# A minibinder against a Brachyspira anti-sigma factor antagonist

The binder covers a patch of the Brachyspira anti-sigma factor antagonist where a helix bearing basic and nonpolar side chains lies beside a loop of acidic residues and leucines. It is 73 residues long and meets this surface mainly through its third and fourth helices.

Target sequence: MSLNIEDKGKAKVVKLEGKLDVNLSVSIESELDALIESGSINLILEISKVEYLSSSGIRVFINMMRKIKDKNGRLVLASVPDVIKKILKTVDLEDLFEVFDSVDDALATF

Starting binder sequence: MKSRAEIRREMILEFLRRFREETGDERAYRLATDFVERGNPTFSSIIRLFIDHVEDPADFYRALEIFLDIQSQ

The predicted pose of the binder on its target:
């Protein structure tokens, strides 16, 4: 799988979509690992088209946050759908991630 | 009857107990329990603390497995 990545200078925008089940989450993690290891440590995950977030997807997001923090980078979410906000609230993670209404709002903070 | 905050606190303490037992990371355990004593923590705050203080990736992975298992109960 090939991620949709746009280089915005201050950060890279990674657009995710679909149901982040076990299989898709593993694929996304592999691509994000490669991106981070190549030096891209300021990421905006645009998730407006993400339909579902499994426990595997949650684990991937947290692991990416850790890896980026270890490299003194920054990971934020943009355009989080209500269904995903509800999932995060249910597991008491609603305050874990920096969340912005749009990519432009997020970019303004880099 | 327990409030939602009390239930959350109990789940966090169970998470920390299992983490300590399964990894042996006494330092992260003590940092987290001290943090719990100071207020009414959330899992967001505990995970953030673990990102900063659990150095072994295998132990951090185990922590996430324990966290997700507790949420499924």
């Amino acid at each position: 799988m090939s991620l949709n990545i746009e280089d915005k200078g201050k950060a890279k925008v990674v657009k995710l979509e679909g149901k982040l089940d076990v299989n898709l989450s593993v694929s996304i993690e592999s691509e994000l690992d490669a991106l981070i290891e190549s030096g891209s440590i300021n990421l905006i995950l645009e998730i407006s088209k993400v339909e579902y977030l499994s426990s595997s997807g949650i684990r991937v997001f947290i692991n990416m946050m850790r890896k980026i923090k270890d490299k003194n980078g920054r990971l934020v979410l943009a355009s989080v759908p209500d269904v995903i906000k509800k999932i995060l609230k249910t597991v008491d993670l609603e305050d874990l991630f920096e969340v912005f209404d749009s990519v432009d709002d997020a970019l303004a903070t880099f | 009857m327990k409030s939602r905050a009390e239930i959350r606190r109990e789940m966090i303490l169970e998470f920390l107990r299992r983490f300590r037992e399964e990894t042996g990371d006494e330092r992260a355990y003590r940092l987290a329990t001290d943090f719990v004593e100071r207020g009414n923590p959330t899992f967001s705050s505990i995970i953030r603390l673990f990102i900063d203080h659990v150095e072994d990736p295998a132990d951090f992975y185990r922590a996430l497995e324990i966290f997700l298992d507790i949420q499924s109960q």

Every structure and binding outcome here is a computed prediction, not a measurement. All substitutions are in the binder, and each mutant is compared with the parent sequence, the best design up to that point.

## 1. Val54Ala

Val54Ala probably binds more loosely than the parent sequence. The loop valine only grazes target Arg66, yet with alanine, binder Ile51 and Glu55 lose their contacts with that arginine, and binder Ile47 leaves target Ile62. Valine may help position its neighbours.

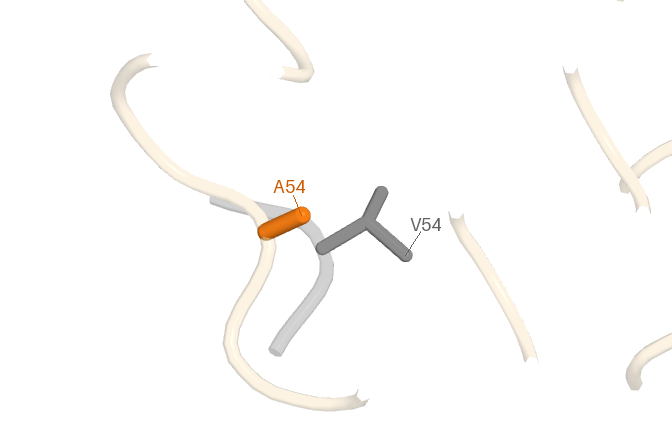
Val54Ala, with the old side chain gray and the new orange; target residues, blue in close-ups, are too distant to appear. Dashes in these pictures mark polar contacts in a single prediction; some don't hold up in repeat predictions, and the text doesn't count them.

## 2. Ile51Asp/Gln71Trp

Under Ile51Asp/Gln71Trp, predicted affinity falls sharply. In the parent sequence, Ile51 on helix 3 rests against target Met65, Arg66 and Lys69, and Gln71 on helix 4 meets target Val91. The mutant cannot be placed reliably, so a penalty for replacing nonpolar packing with a charge is only a conjecture.

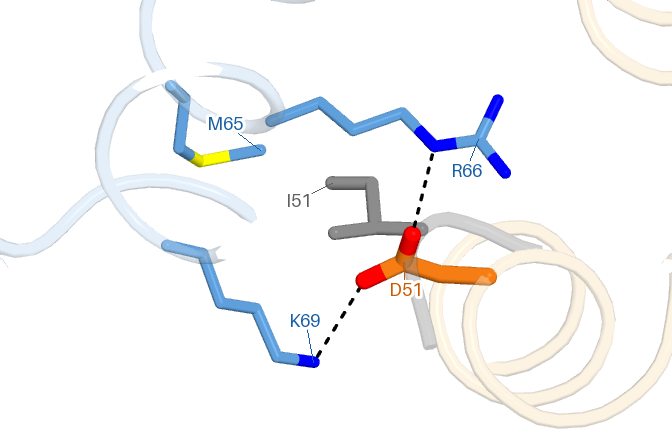
Ile51Asp beside target Met65, Arg66 and Lys69.

## 3. Asp56Ser

Introducing Asp56Ser leaves predicted affinity about the same, and it is not carried forward. Either loop residue merely brushes target Arg66, suggesting that the charge contributes little. Binder Ile47 loses its packing against target Ile62 without evident cost.

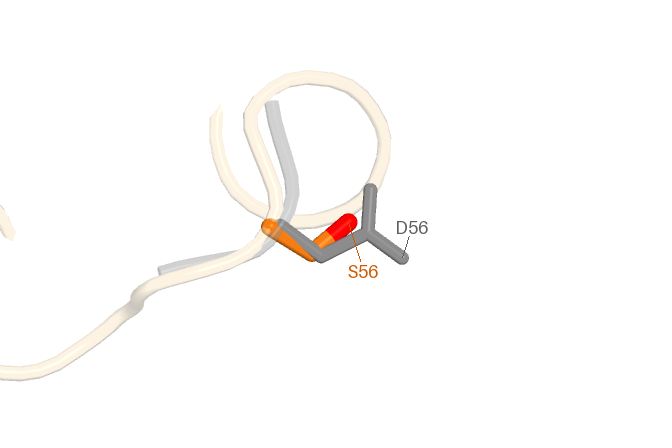
Asp56Ser, with no target residue near enough to draw.

## 4. Ile47Tyr

Ile47Tyr likely makes a far looser binder. Isoleucine on helix 3 contacts target Ile62 and Leu96, whereas tyrosine keeps only Leu96, and the salt bridge from binder Arg8 to target Asp92 disappears. The long, polar-tipped ring may fit poorly in this aliphatic patch.

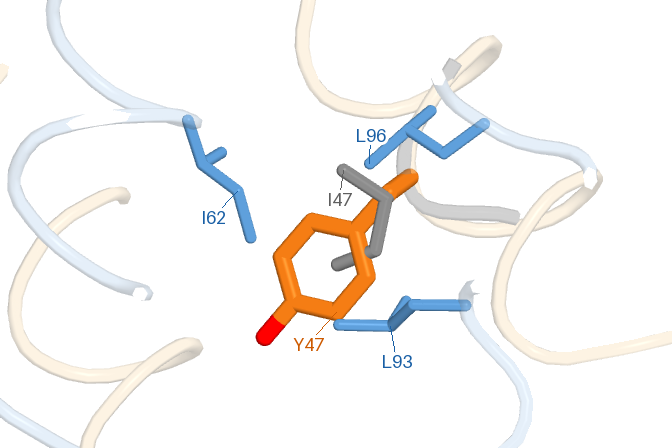
Ile47Tyr among target Ile62, Leu93 and Leu96.

## 5. Leu64Phe/Glu65Arg

In silico, Leu64Phe/Glu65Arg should lower affinity greatly. On helix 4, phenylalanine keeps leucine's contacts with target Arg59 and Ile62 and adds Ile58, but arginine forfeits glutamate's salt bridge to Arg59. Charge repulsion is a plausible cause, although neither substitution is tested alone.

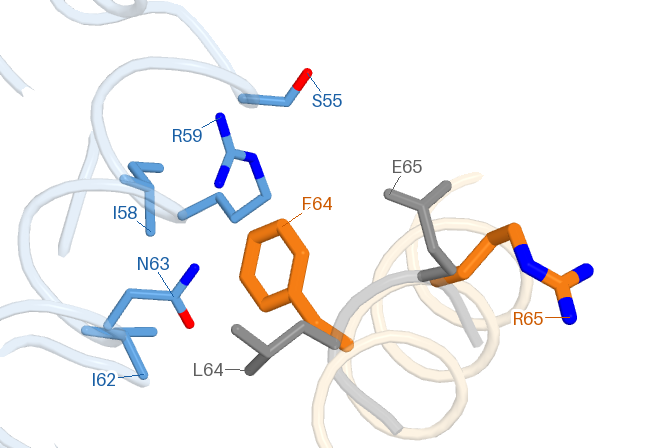
Leu64Phe/Glu65Arg facing target Ile58, Arg59 and Ile62.

## 6. Phe43Pro

Consider Phe43Pro: relative to the parent sequence, predicted affinity is lowered. This helix 3 position still lies against target Asp92, but the backbone hydrogen bonds to Asp92 from both it and binder Ser44 are lost. Proline has no amide hydrogen to donate, which may explain part of the disruption.

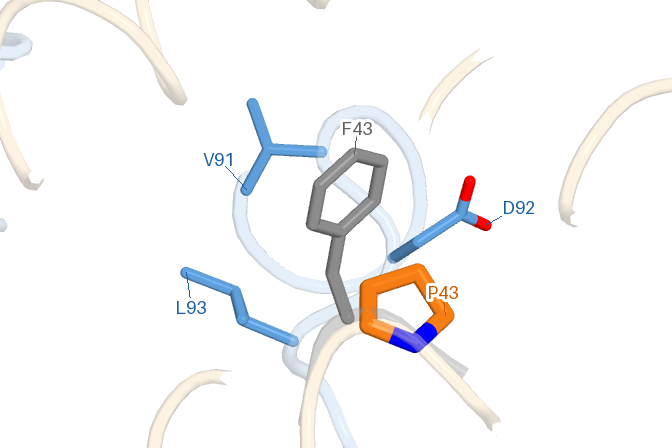
Phe43Pro beside target Val91, Asp92 and Leu93.

## 7. Phe43Thr

Phe43Thr probably binds far more loosely than the parent sequence. Threonine forms its own hydrogen bond to target Asp92, yet the backbone bonds from binder positions 43 and 44 again vanish. An available amide hydrogen thus seems insufficient, and phenylalanine may help hold the backbone in register.

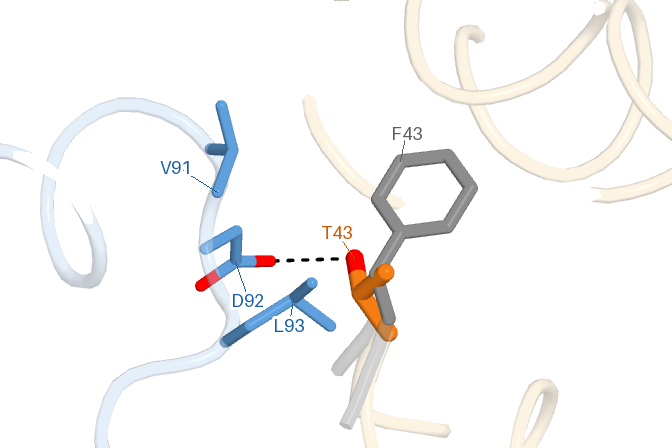
Phe43Thr beside target Val91, Asp92 and Leu93.

## 8. Leu68Phe

Under Leu68Phe, predicted affinity moves upward. The ring, on helix 4, retains leucine's contacts with target Ser55 and Arg59 and also reaches Ile58. The added nonpolar packing appears to outweigh the loss of the salt bridge between binder Glu65 and target Arg59. This mutant becomes the parent sequence.

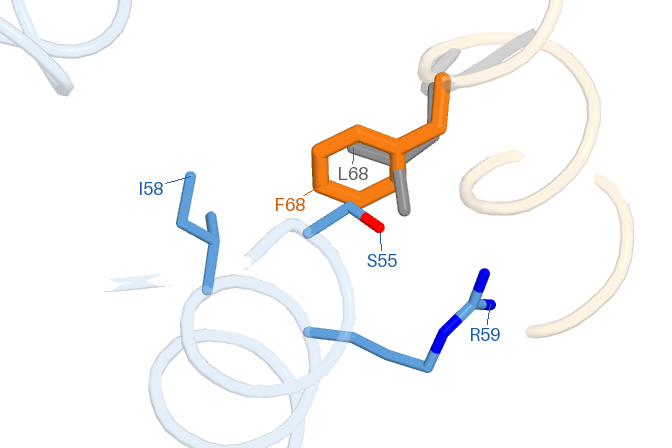
Leu68Phe against target Ser55, Ile58 and Arg59.

## 9. Ser44Met/Asp52Met

Introducing Ser44Met/Asp52Met into helix 3 greatly lowers predicted affinity. Ser44 hydrogen-bonds to the backbone of target Asp92, Asp95 and Leu96, while methionine offers only packing. Position 52 gives up its salt bridge to target Lys69, and binder Arg8 leaves target Asp92. Either loss of polar pairing could contribute.

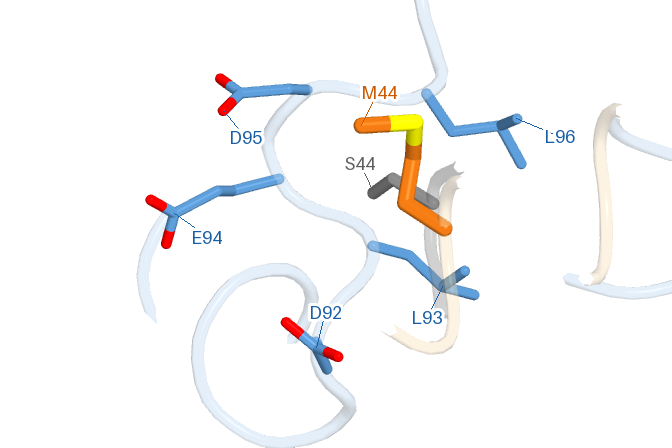
Ser44Met at the target loop from Asp92 to Leu96.

## 10. Phe60Leu

Phe60Leu likely makes the binder neither tighter nor looser, and it is not retained. Leucine on helix 4 keeps target Arg66 but loses Ile62, and contacts with target Lys69 also lapse. New packing may compensate, as binder Ile51 reaches target Ile62, and binder Ser44 and Ile47 reach target Leu93.

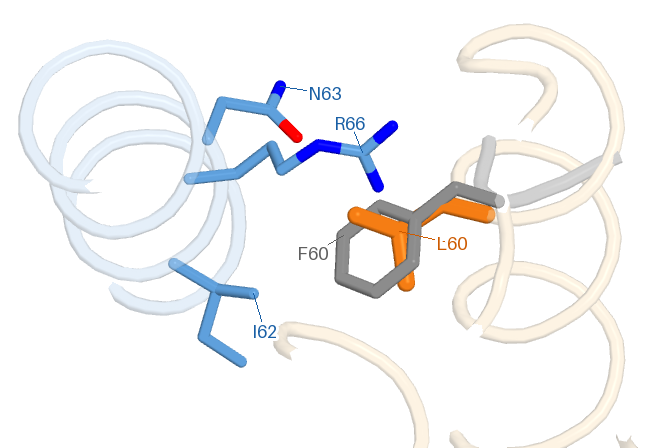
Phe60Leu near target Ile62, Asn63 and Arg66.

## 11. Arg8Gly/Phe68Tyr

In silico, Arg8Gly/Phe68Tyr should reduce affinity steeply. Glycine removes the salt bridge from helix 1 to target Asp92. Tyrosine hydrogen-bonds to the backbone of target Ser55 but abandons Ile58 and Arg59, perhaps because satisfying the hydroxyl displaces the ring. The two effects cannot be separated.

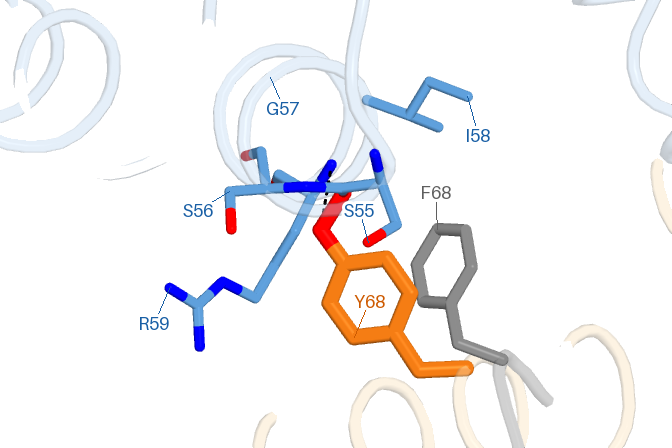
Phe68Tyr beside target Ser55 through Arg59.

## 12. Val54Ala

Consider Val54Ala again, now alongside Phe68: predicted affinity is lowered. In this parent sequence, the backbones of Val54 and Glu55 both hydrogen-bond to target Arg66. With alanine, both bonds go, as does the salt bridge from binder Asp52 to target Lys69, supporting the inference that valine shapes the loop.

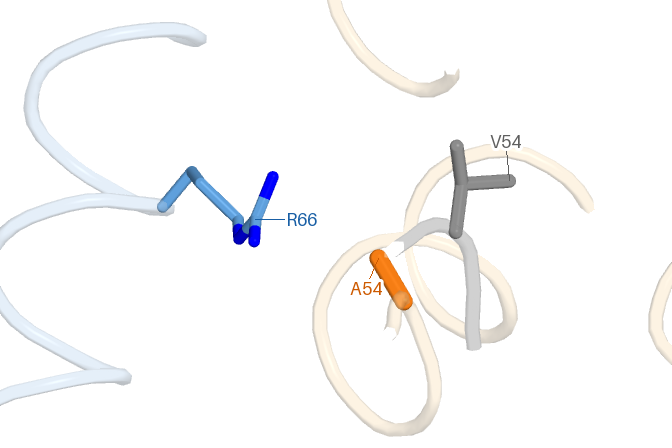
Val54Ala near target Arg66.

## 13. Phe43Met/Phe60Glu

Phe43Met/Phe60Glu probably binds much more loosely than the parent sequence. Methionine preserves the contacts with target Asp92, while glutamate gains a salt bridge to target Arg66 and loses Ile62. Leucine at position 60 loses Ile62 harmlessly, so the cost may instead come from partly burying a charge, or from removing the Phe43 ring.

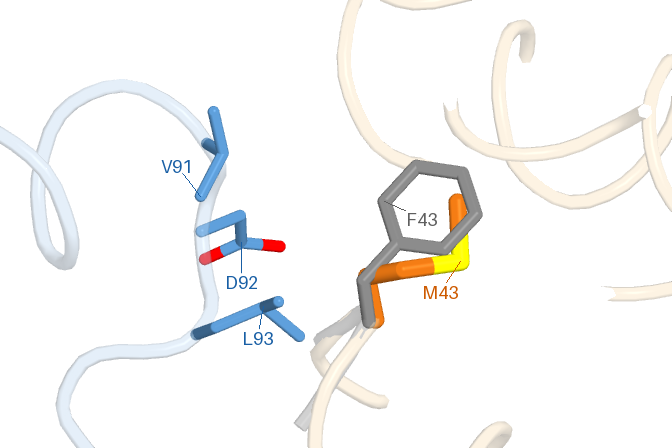
Phe43Met beside target Val91, Asp92 and Leu93.

## 14. Ser44Asn/Phe68Pro

Under Ser44Asn/Phe68Pro, modelled affinity drops a long way. Asparagine, though polar, reproduces none of serine's hydrogen bonds and only leans on target Leu96. Proline loses the ring's contacts with target Ser55, Ile58 and Arg59, and may also distort helix 4. Either change could be responsible.

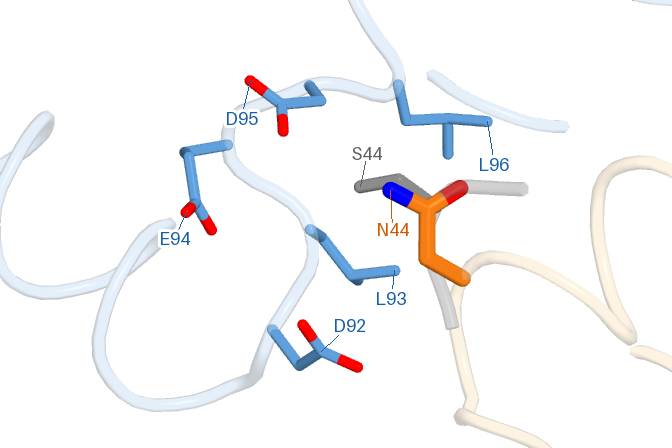
Ser44Asn at the target loop from Asp92 to Leu96.

## 15. Phe43Lys/Arg48Asn

Introducing Phe43Lys/Arg48Asn severely lowers expected affinity. Lysine forms no salt bridge with target Asp92, which loses its backbone bonds from binder positions 43 and 44 and its pairing with binder Arg8. Further along helix 3, asparagine seems too short to keep arginine's hydrogen bond to the backbone of target Asp95. The share of each substitution is unknown.

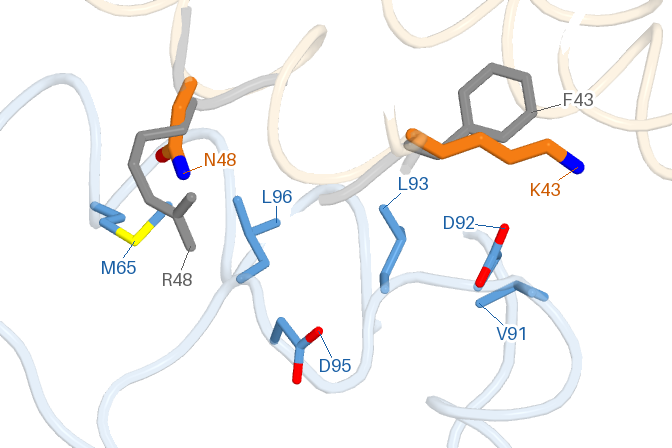
Phe43Lys/Arg48Asn with target Met65, Asp92, Asp95 and Leu96.

## 16. Pro57Glu/Glu65Asp

Pro57Glu/Glu65Asp likely makes a tighter binder. On helix 4, Asp65 forms a salt bridge with target Arg59, which Glu65 scarcely reaches in the parent sequence. Glu57, like proline, only skims target Arg66, but also approaches Lys67. The restored bridge and the extra negative charge near basic residues may both help, and the pair is carried forward together.

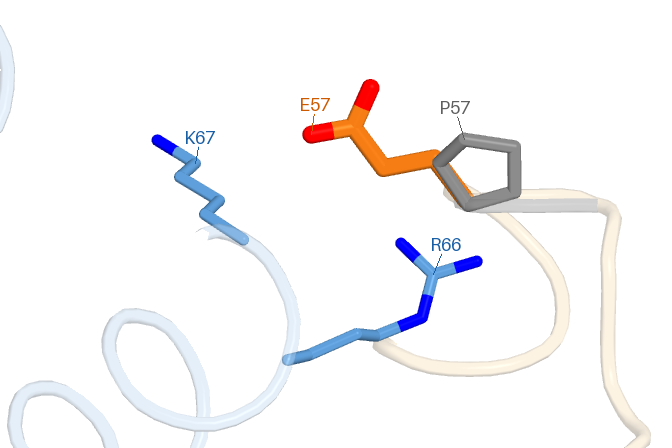
Pro57Glu near target Arg66 and Lys67.

## 17. Val54Ala/Glu55Lys

In silico, Val54Ala/Glu55Lys should lower affinity. Both loop positions lose their backbone hydrogen bonds to target Arg66. Lysine might be repelled by that arginine, but Val54Ala alone already removes these bonds, so the charge reversal need not be the cause.

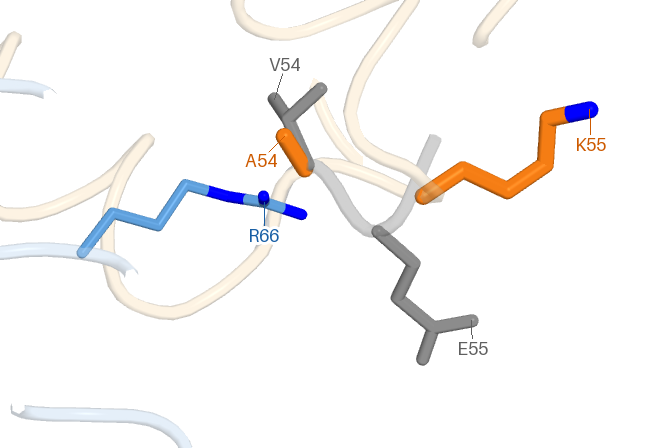
Val54Ala/Glu55Lys near target Arg66.

## What the target wants from a binder

The best design is mutant 16, which carries Pro57Glu/Glu65Asp/Leu68Phe relative to the start. It is predicted to bind more tightly than the starting design, through a confidently modelled interface.

Final binder sequence: MKSRAEIRREMILEFLRRFREETGDERAYRLATDFVERGNPTFSSIIRLFIDHVEDEADFYRALDIFFDIQSQ

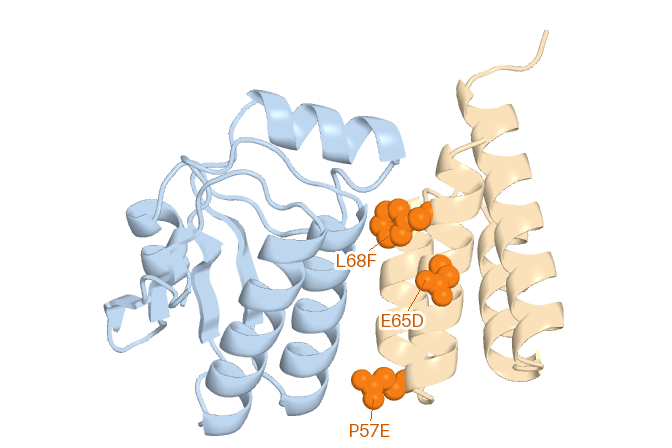
The final complex, with the target pale blue, the binder pale orange and the Pro57Glu/Glu65Asp/Leu68Phe side chains as orange spheres.

At the target's acidic loop, the predictions favor keeping binder Phe43 and Ser44, whose backbones bond to target Asp92, together with the long, basic Arg8 and Arg48. Along the target helix, they favor aliphatic side chains at binder positions 47 and 51, phenylalanine at 68 to reach target Ile58, and an acid at 65 that can pair with target Arg59, here aspartate accompanied by binder Glu57. Binder Val54 appears to hold its loop against target Arg66, while position 56 tolerates serine and position 60 leucine.

The predictions most directly disfavor proline or threonine at binder position 43, tyrosine at 47 and alanine at 54. On the weaker evidence of paired substitutions, they also discourage glycine at 8, larger residues at 44, acids at 51 or 60, a positive charge at 65, and tyrosine or proline at 68. Overall, they favor adding packing and complementary charge in ways that leave the backbone hydrogen bonds intact.